Engineer: The target is a bacterial DUF6915 domain-containing protein: MKSWHHCKSSVRHFGGIEEDYIKIHQWFDRTKDHYADIRHRALRHHTLGIKQCEDKFGEVICNADNKWVPVRSIAEQHIREDIGFIPSVQDWLKEMKPAKWMVSTRKNILKTKKLM

The starting binder is an antibody Fv: VH: EVQLVQSGAELKKPGESLKISCKASGYSFTDYFIVWVRQMPGEGLEWMGSINTRYSIARYSLSFEGRVTFSVDKSTTTAYLQWSSLKVSDSAIYYCARWPTRLRLEDNDFPWGQGTLVTVSS VL: DIVMTQSPSSLSASVGDRVTITCRASQSIGFFLNWYQQKPGKAPKVLIYAASNLQSGIPSRFSGSGSGSHFTLTISSLQPEDFATYYCQEFTRLNNATFGQGTKVEIK

Co-folded model of the target and the binder:
């Protein structure tokens, strides 16, 4: 549902057809499959997510009008439509405090050796 | 291995029709454009247009609109260039090439066919 | 239509020379430009794509620079196999891309 809205907006901004953009927009939205509340967007809706999108889909795509469209522009459009701005990873992480389990400990290492 | 193998040289007369082929192998045919380029004897390269192989949608440069037809057969992974009525001025080498639908920072490739010589003379 | 103008139309050079070929577009084309090499009787091949990216398998003596409307292909140390004709090509609209007229690099 939200992916098709983003696709219609991409057609308005860049031309072509909705099928040109659907896989990119779905890629951003599929984080719902891993976390069932709005915070699933922390996984891809940020500046690193834009780079990851470029790594997956390329720097530019050719649309149905034979025009080259920057994938960065499509990704930024998606994130701005969802959030109102483009956060950094740091913007997301500042709401998360460091925890003891985030750091390797001798206990974790010994536990792994026993399982081996 | 990616290969584009074009059909053999053609000797034709003005007014005849012609359909030349570009057989693609070694990759997913519907993931890439096929483009056509003309080179007249002793001259430079001229871009003729492109065909989206997934949707079979051809688009032509302004110089070639209405003069040629591009088509594809997905089942044989073959692209075609055709004329309904050849002119002497159509005498040239015609290349097909594979063109990506997206450009990556790395690992882009632009394979070309070997060319098809078309000679039109009375 | 976009006009692509190459300079020079031809040049003579010796093995080891640094060779520079320029290409100008009649309007801004961003980075949507390829450089090609063509030897007699052979299909063209891409050397540089998107203005500055070296095609896999092409020697590092080839480099491209520029954006917008002014582009340069450089061969830092010309080799015997580099005597060929070179083309720039804009592709802002894939169906209506335009080649430059070519630059022939000949042995001196």

Where do they meet?

Analyst: Mainly at target strand residues V60, I61, C62, N66, K67 and W68, with neighbouring loops and helices. Every structure and binding effect here is computed, not measured. Numbering is sequential along each chain, and binder residues are marked heavy-chain or light-chain.

Engineer: Heavy-chain T101 pairs backbones with target C62, R102 rests against target F57 and I61, and L105 grazes target E59. By your best estimate, do heavy-chain T101I, R102Y and L105F together strengthen, weaken or preserve binding?

Analyst: They strengthen it, by this estimate, and the variant becomes the parent sequence. Heavy-chain I101 and Y102 keep the old contacts, while F105 packs against target E59 and adds a backbone hydrogen bond. Elsewhere, heavy-chain Y55 meets target E19 and heavy-chain D31 forms a salt bridge with target K23, though heavy-chain R54 also nears that lysine. A closer overall fit may explain the gain.

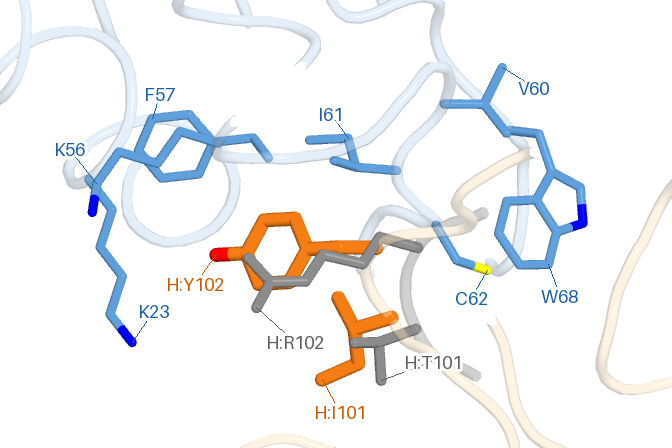
Heavy-chain R102Y and T101I by target F57, I61 and C62, with old side chains gray, new ones orange and target residues blue. These views use one predicted model apiece and draw its polar contacts as dashes; the discussion ignores those that don't recur across predictions.

Engineer: Heavy-chain W99 contacts target W68. Light-chain T92 skims the site, R93 sits by target K67, and L94 touches target C62 and N66. Would heavy-chain W99E with light-chain T92V, R93N and L94A damage the interface?

Analyst: Yes, binding likely suffers badly, and no reliable pose emerges. Stripping hydrophobic cover from target W68 and C62 is a plausible cause.

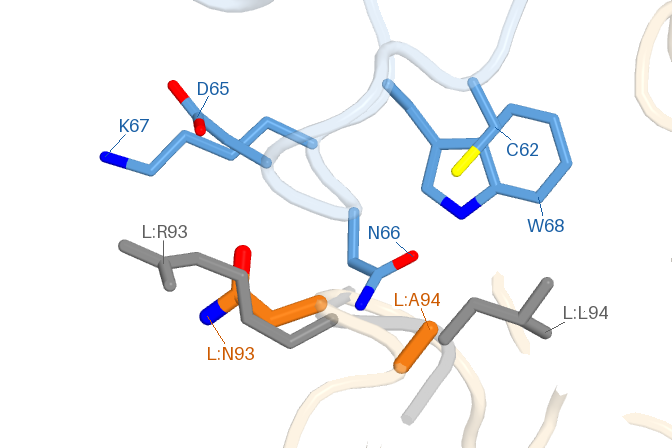
Light-chain L94A and R93N near target C62, N66 and K67.

Engineer: Heavy-chain Y55 touches target E19, and heavy-chain R104 hydrogen-bonds to the backbone of target D55 and K56. Do Y55F and R104M make the binder stickier?

Analyst: No, it is predicted to be much less sticky. Heavy-chain F55 contacts target I17 and E19. Heavy-chain M104 still lies against target F57 and G58 but cannot donate arginine's hydrogen bonds, which probably matters. The salt bridge to target K23 and heavy-chain F105's hydrogen bond also disappear.

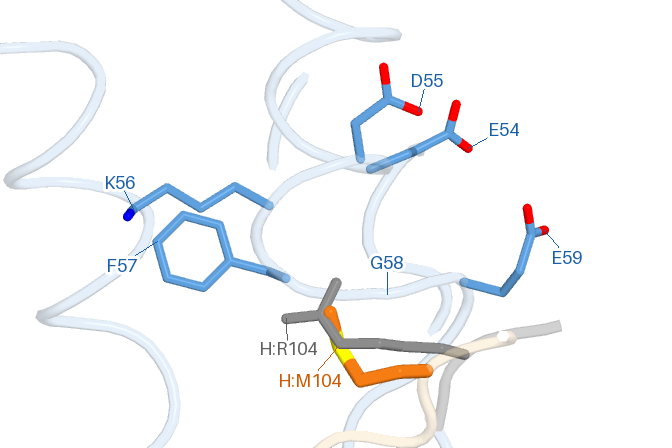
Heavy-chain R104M beside target D55, K56, F57 and G58.

Engineer: Heavy-chain R54 is near target K23. Light-chain F32 covers target V60 and W68, and light-chain F91 also meets that tryptophan. Does heavy-chain R54W with light-chain F32I and F91I bind more tightly than the parent sequence?

Analyst: No, far less tightly in the prediction, with no dependable placement. Isoleucines may be poor substitutes for broad rings around target W68.

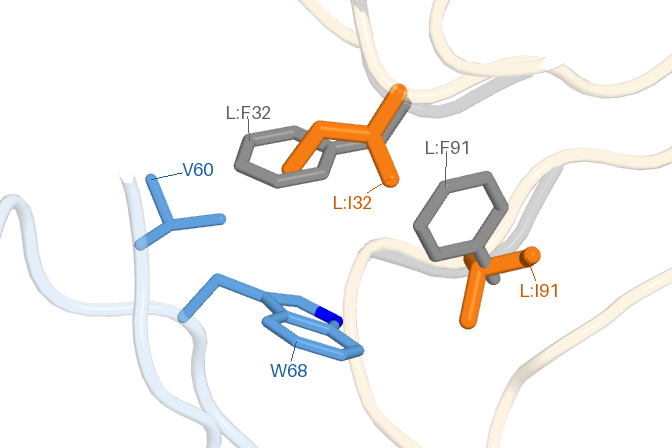
Light-chain F32I and F91I, overlaid on the parent pose, by target V60 and W68.

Engineer: Heavy-chain F33 and light-chain L94 touch target C62, heavy-chain R104 bonds to the target backbone, and light-chain F91 contacts target W68. Are heavy-chain F33Y and R104K with light-chain F91D and L94V harmful or helpful?

Analyst: Very harmful, as modelled, and the pose is uncertain. Putting a charge against target W68 could be costly, but no mutation is isolated.

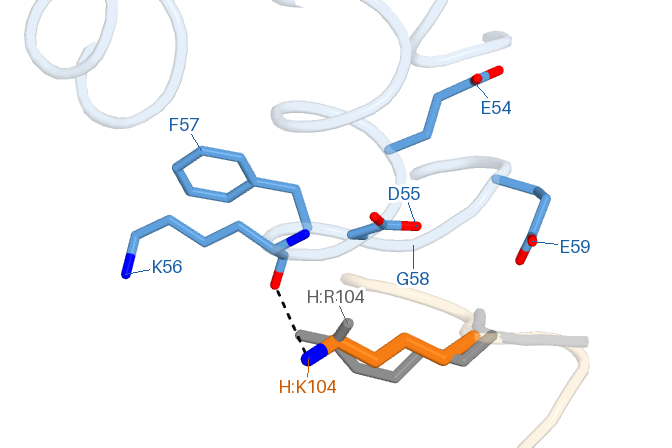
Heavy-chain R104K near target D55, K56 and F57.

Engineer: Heavy-chain R54 still faces the like charge of target K23, and light-chain F91 leans on target W68. What is your estimate for heavy-chain R54Y with light-chain F91Y?

Analyst: Binding weakens, by this estimate. Heavy-chain Y54 makes no lasting contact, while light-chain Y91 retains the packing and backbone hydrogen bond to target W68. These contacts don't explain the decline.

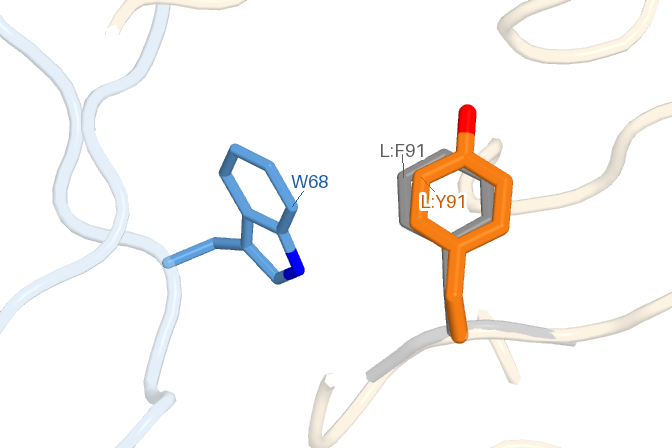
Light-chain F91Y beside target W68.

Engineer: Heavy-chain L103 pairs backbones with target E59 and V60 and, like light-chain F32, covers target V60 and W68. Light-chain L94 and N95 bond to target N66. Would heavy-chain L103N with light-chain F32D, L94Y and N95G damage the interface?

Analyst: Yes, binding likely suffers severely, leaving no trustworthy pose. Polar replacements probably suit the hydrophobic patch at target V60 and W68 poorly.

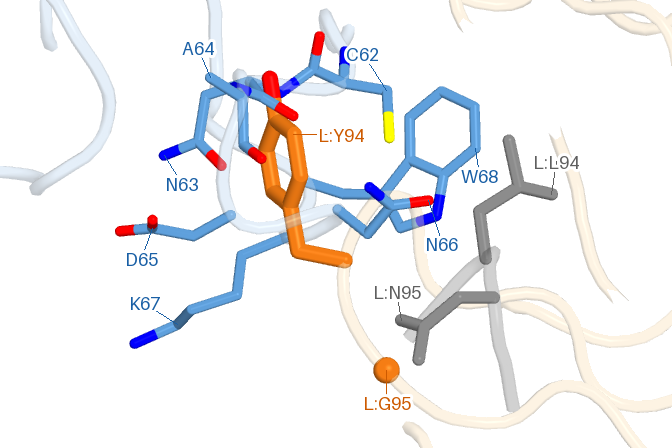
Light-chain L94Y and N95G, overlaid on the parent pose, near target C62, N66 and W68.

Engineer: Heavy-chain D107 has no steady contact, and light-chain R93 lies against target K67. Do heavy-chain D107R and light-chain R93I make the binder stickier?

Analyst: Yes, stickier by prediction, so this becomes the parent sequence. Heavy-chain R107 has no stable partner either, and light-chain I93 only brushes target D65 and N66. Relieving repulsion from target K67 may help when the surrounding packing stays intact. The gain comes despite losing heavy-chain D31's salt bridge.

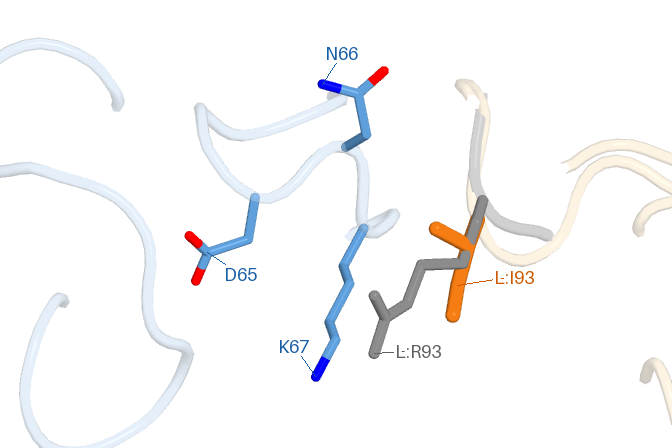
Light-chain R93I by target D65, N66 and K67.

Engineer: Heavy-chain S50 hydrogen-bonds to target N66, and heavy-chain R104 to target D55 and K56. Does the S50I and R104N variant bind more tightly than the parent sequence?

Analyst: No, it is expected to bind far less tightly. Heavy-chain I50 just grazes target N66, and heavy-chain N104 contacts only target G58. Heavy-chain R59 loses its hold on target A64, D65 and N66. The lost polar bonds apparently outweigh new light-chain packing against target K67 and W68.

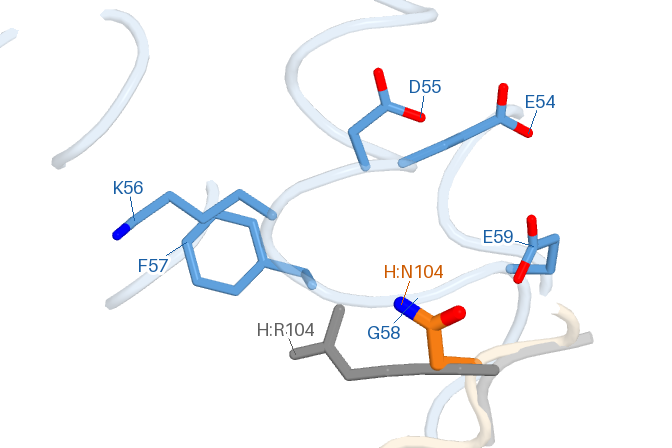
Heavy-chain R104N near target D55, K56 and G58.

Engineer: Light-chain F32 covers target V60 and W68, I93 skims target D65 and N66, and N95 bonds to target N66. Are light-chain F32L, I93L and N95T harmful or helpful?

Analyst: Strongly harmful, as computed. Light-chain L93 packs against target N66 and K67, but light-chain L32 gives up target V60 and light-chain T95 lacks the hydrogen bond. Heavy-chain Y55 and R59 also lose contacts, suggesting that the disturbance spreads.

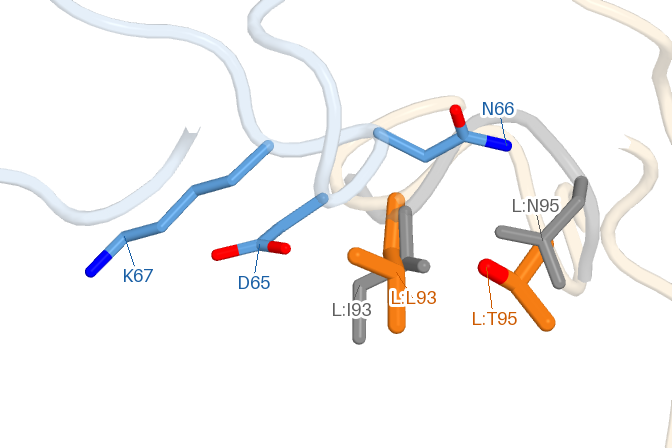
Light-chain I93L and N95T beside target D65, N66 and K67.

Engineer: Heavy-chain F33 and light-chain L94 both rest on target C62. Would heavy-chain F33Y with light-chain L94M damage the interface?

Analyst: Yes, binding likely suffers. Yet the old contacts persist, heavy-chain Y33 bonds to the backbone of target N63, and light-chain M94 reaches target W68. The contacts leave this loss unexplained.

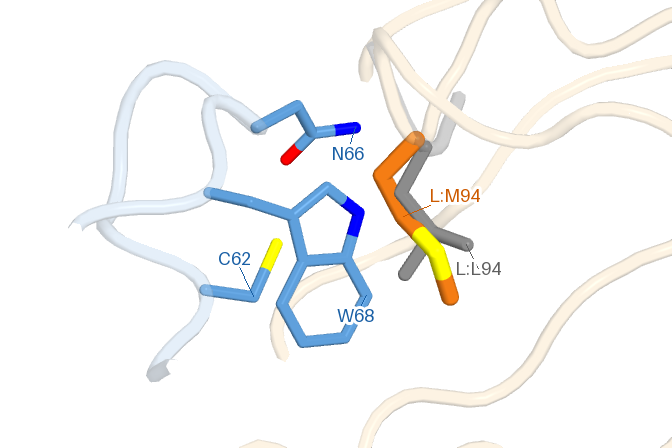
Light-chain L94M by target C62, N66 and W68.

Engineer: Heavy-chain L103 nestles against target V60 and W68, while light-chain T92 lightly touches target N66, K67 and W68. Do heavy-chain L103K and light-chain T92R make the binder stickier?

Analyst: No, far less sticky in the prediction, with no convincing pose. Burying lysine's charge against hydrophobic residues is a likely penalty, and the arginine might repel target K67.

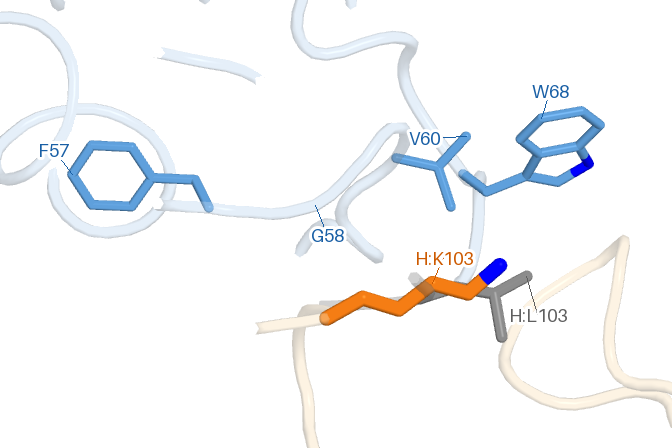
Heavy-chain L103K near target V60 and W68.

Engineer: Heavy-chain F105 holds target E59, and light-chain T92 and I93 skim the region around target N66. Does heavy-chain F105M with light-chain T92I and I93Y bind more tightly than the parent sequence?

Analyst: No, less tightly, as modelled. Heavy-chain M105 and light-chain I92 keep the old contacts, and light-chain Y93 meets target K67. Heavy-chain R59 loses its salt bridge to target D65, which may contribute.

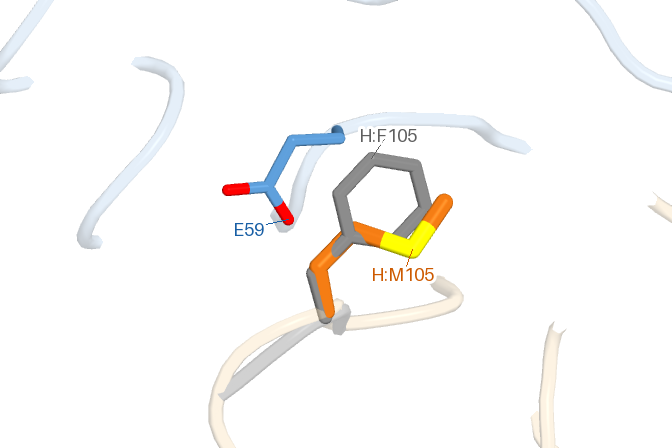
Heavy-chain F105M beside target E59.

Engineer: Heavy-chain R54 neighbours target K23. Heavy-chain W99 and light-chain F91 press against target W68, which light-chain T92 grazes. Are heavy-chain R54G and W99F with light-chain F91Y and T92L harmful or helpful?

Analyst: Helpful, by prediction, and the parent sequence takes all four. Both new rings contact target W68, and light-chain L92 stays peripheral. Heavy-chain G54 has no steady contact, but neighbouring Y55 now packs against target D20 and hydrogen-bonds to its side chain and backbone. Glycine may let that loop settle in a way the earlier tyrosine did not, though its contribution isn't isolated.

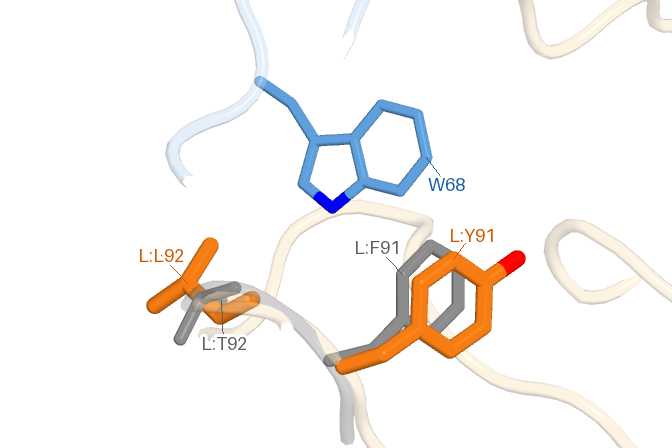
Light-chain F91Y and T92L by target W68.

Engineer: Heavy-chain L103 covers target V60 and W68, heavy-chain F105 contacts target E59, and light-chain Y91 holds target W68. Do you estimate that heavy-chain L103A and F105H with light-chain Y91L strengthen, weaken or preserve binding?

Analyst: They weaken it greatly, by this estimate, and the pose is unresolved. Smaller side chains probably leave target V60 and W68 poorly covered.

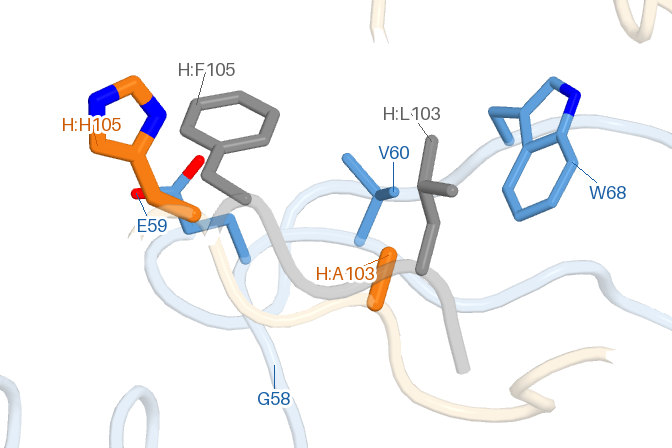
Heavy-chain L103A and F105H near target E59, V60 and W68.

Engineer: Which design comes out best overall?

Analyst: The one carrying heavy-chain R54G, W99F, T101I, R102Y, L105F and D107R, plus light-chain F91Y, T92L and R93I. It is predicted to bind far better than the start, with a confidently modelled interface.

Its sequence is: VH: EVQLVQSGAELKKPGESLKISCKASGYSFTDYFIVWVRQMPGEGLEWMGSINTGYSIARYSLSFEGRVTFSVDKSTTTAYLQWSSLKVSDSAIYYCARFPIYLRFERNDFPWGQGTLVTVSS VL: DIVMTQSPSSLSASVGDRVTITCRASQSIGFFLNWYQQKPGKAPKVLIYAASNLQSGIPSRFSGSGSGSHFTLTISSLQPEDFATYYCQEYLILNNATFGQGTKVEIK

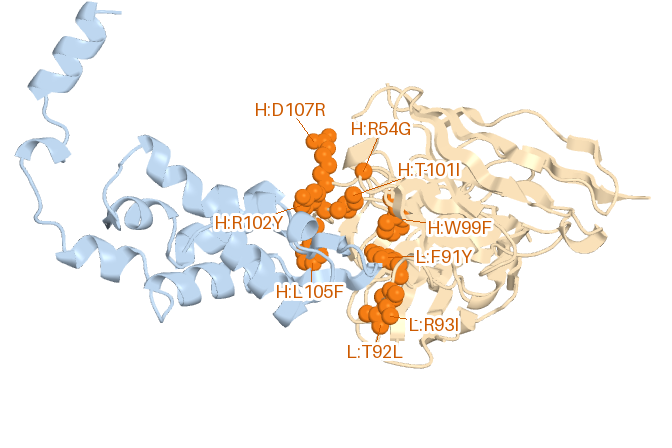
The whole final complex, with the target pale blue, the binder pale orange and side chains that differ from the start as orange spheres.

Engineer: What does this target want from a binder?

Analyst: The predictions favor hydrophobic cover over target V60 and W68, from heavy-chain L103 and aromatic rings at heavy-chain 99 and light-chain 31, 32 and 91. Heavy-chain 101 and 103 pair backbones with the target, flanked by rings at heavy-chain 102 and 105, while heavy-chain F33 and light-chain L94 cover target C62.

Around that core, they favor polar anchors: heavy-chain R104 for the backbone of target D55 and K56, heavy-chain R59 for target A64 and D65, heavy-chain Y55 for target D20, and heavy-chain S50 with light-chain N95 for target N66.

Because mutations come in groups, single-position preferences remain inferences. Still, the predictions argue against charged or undersized residues in the core, removing those anchors, and positive charges beside target K23 or K67.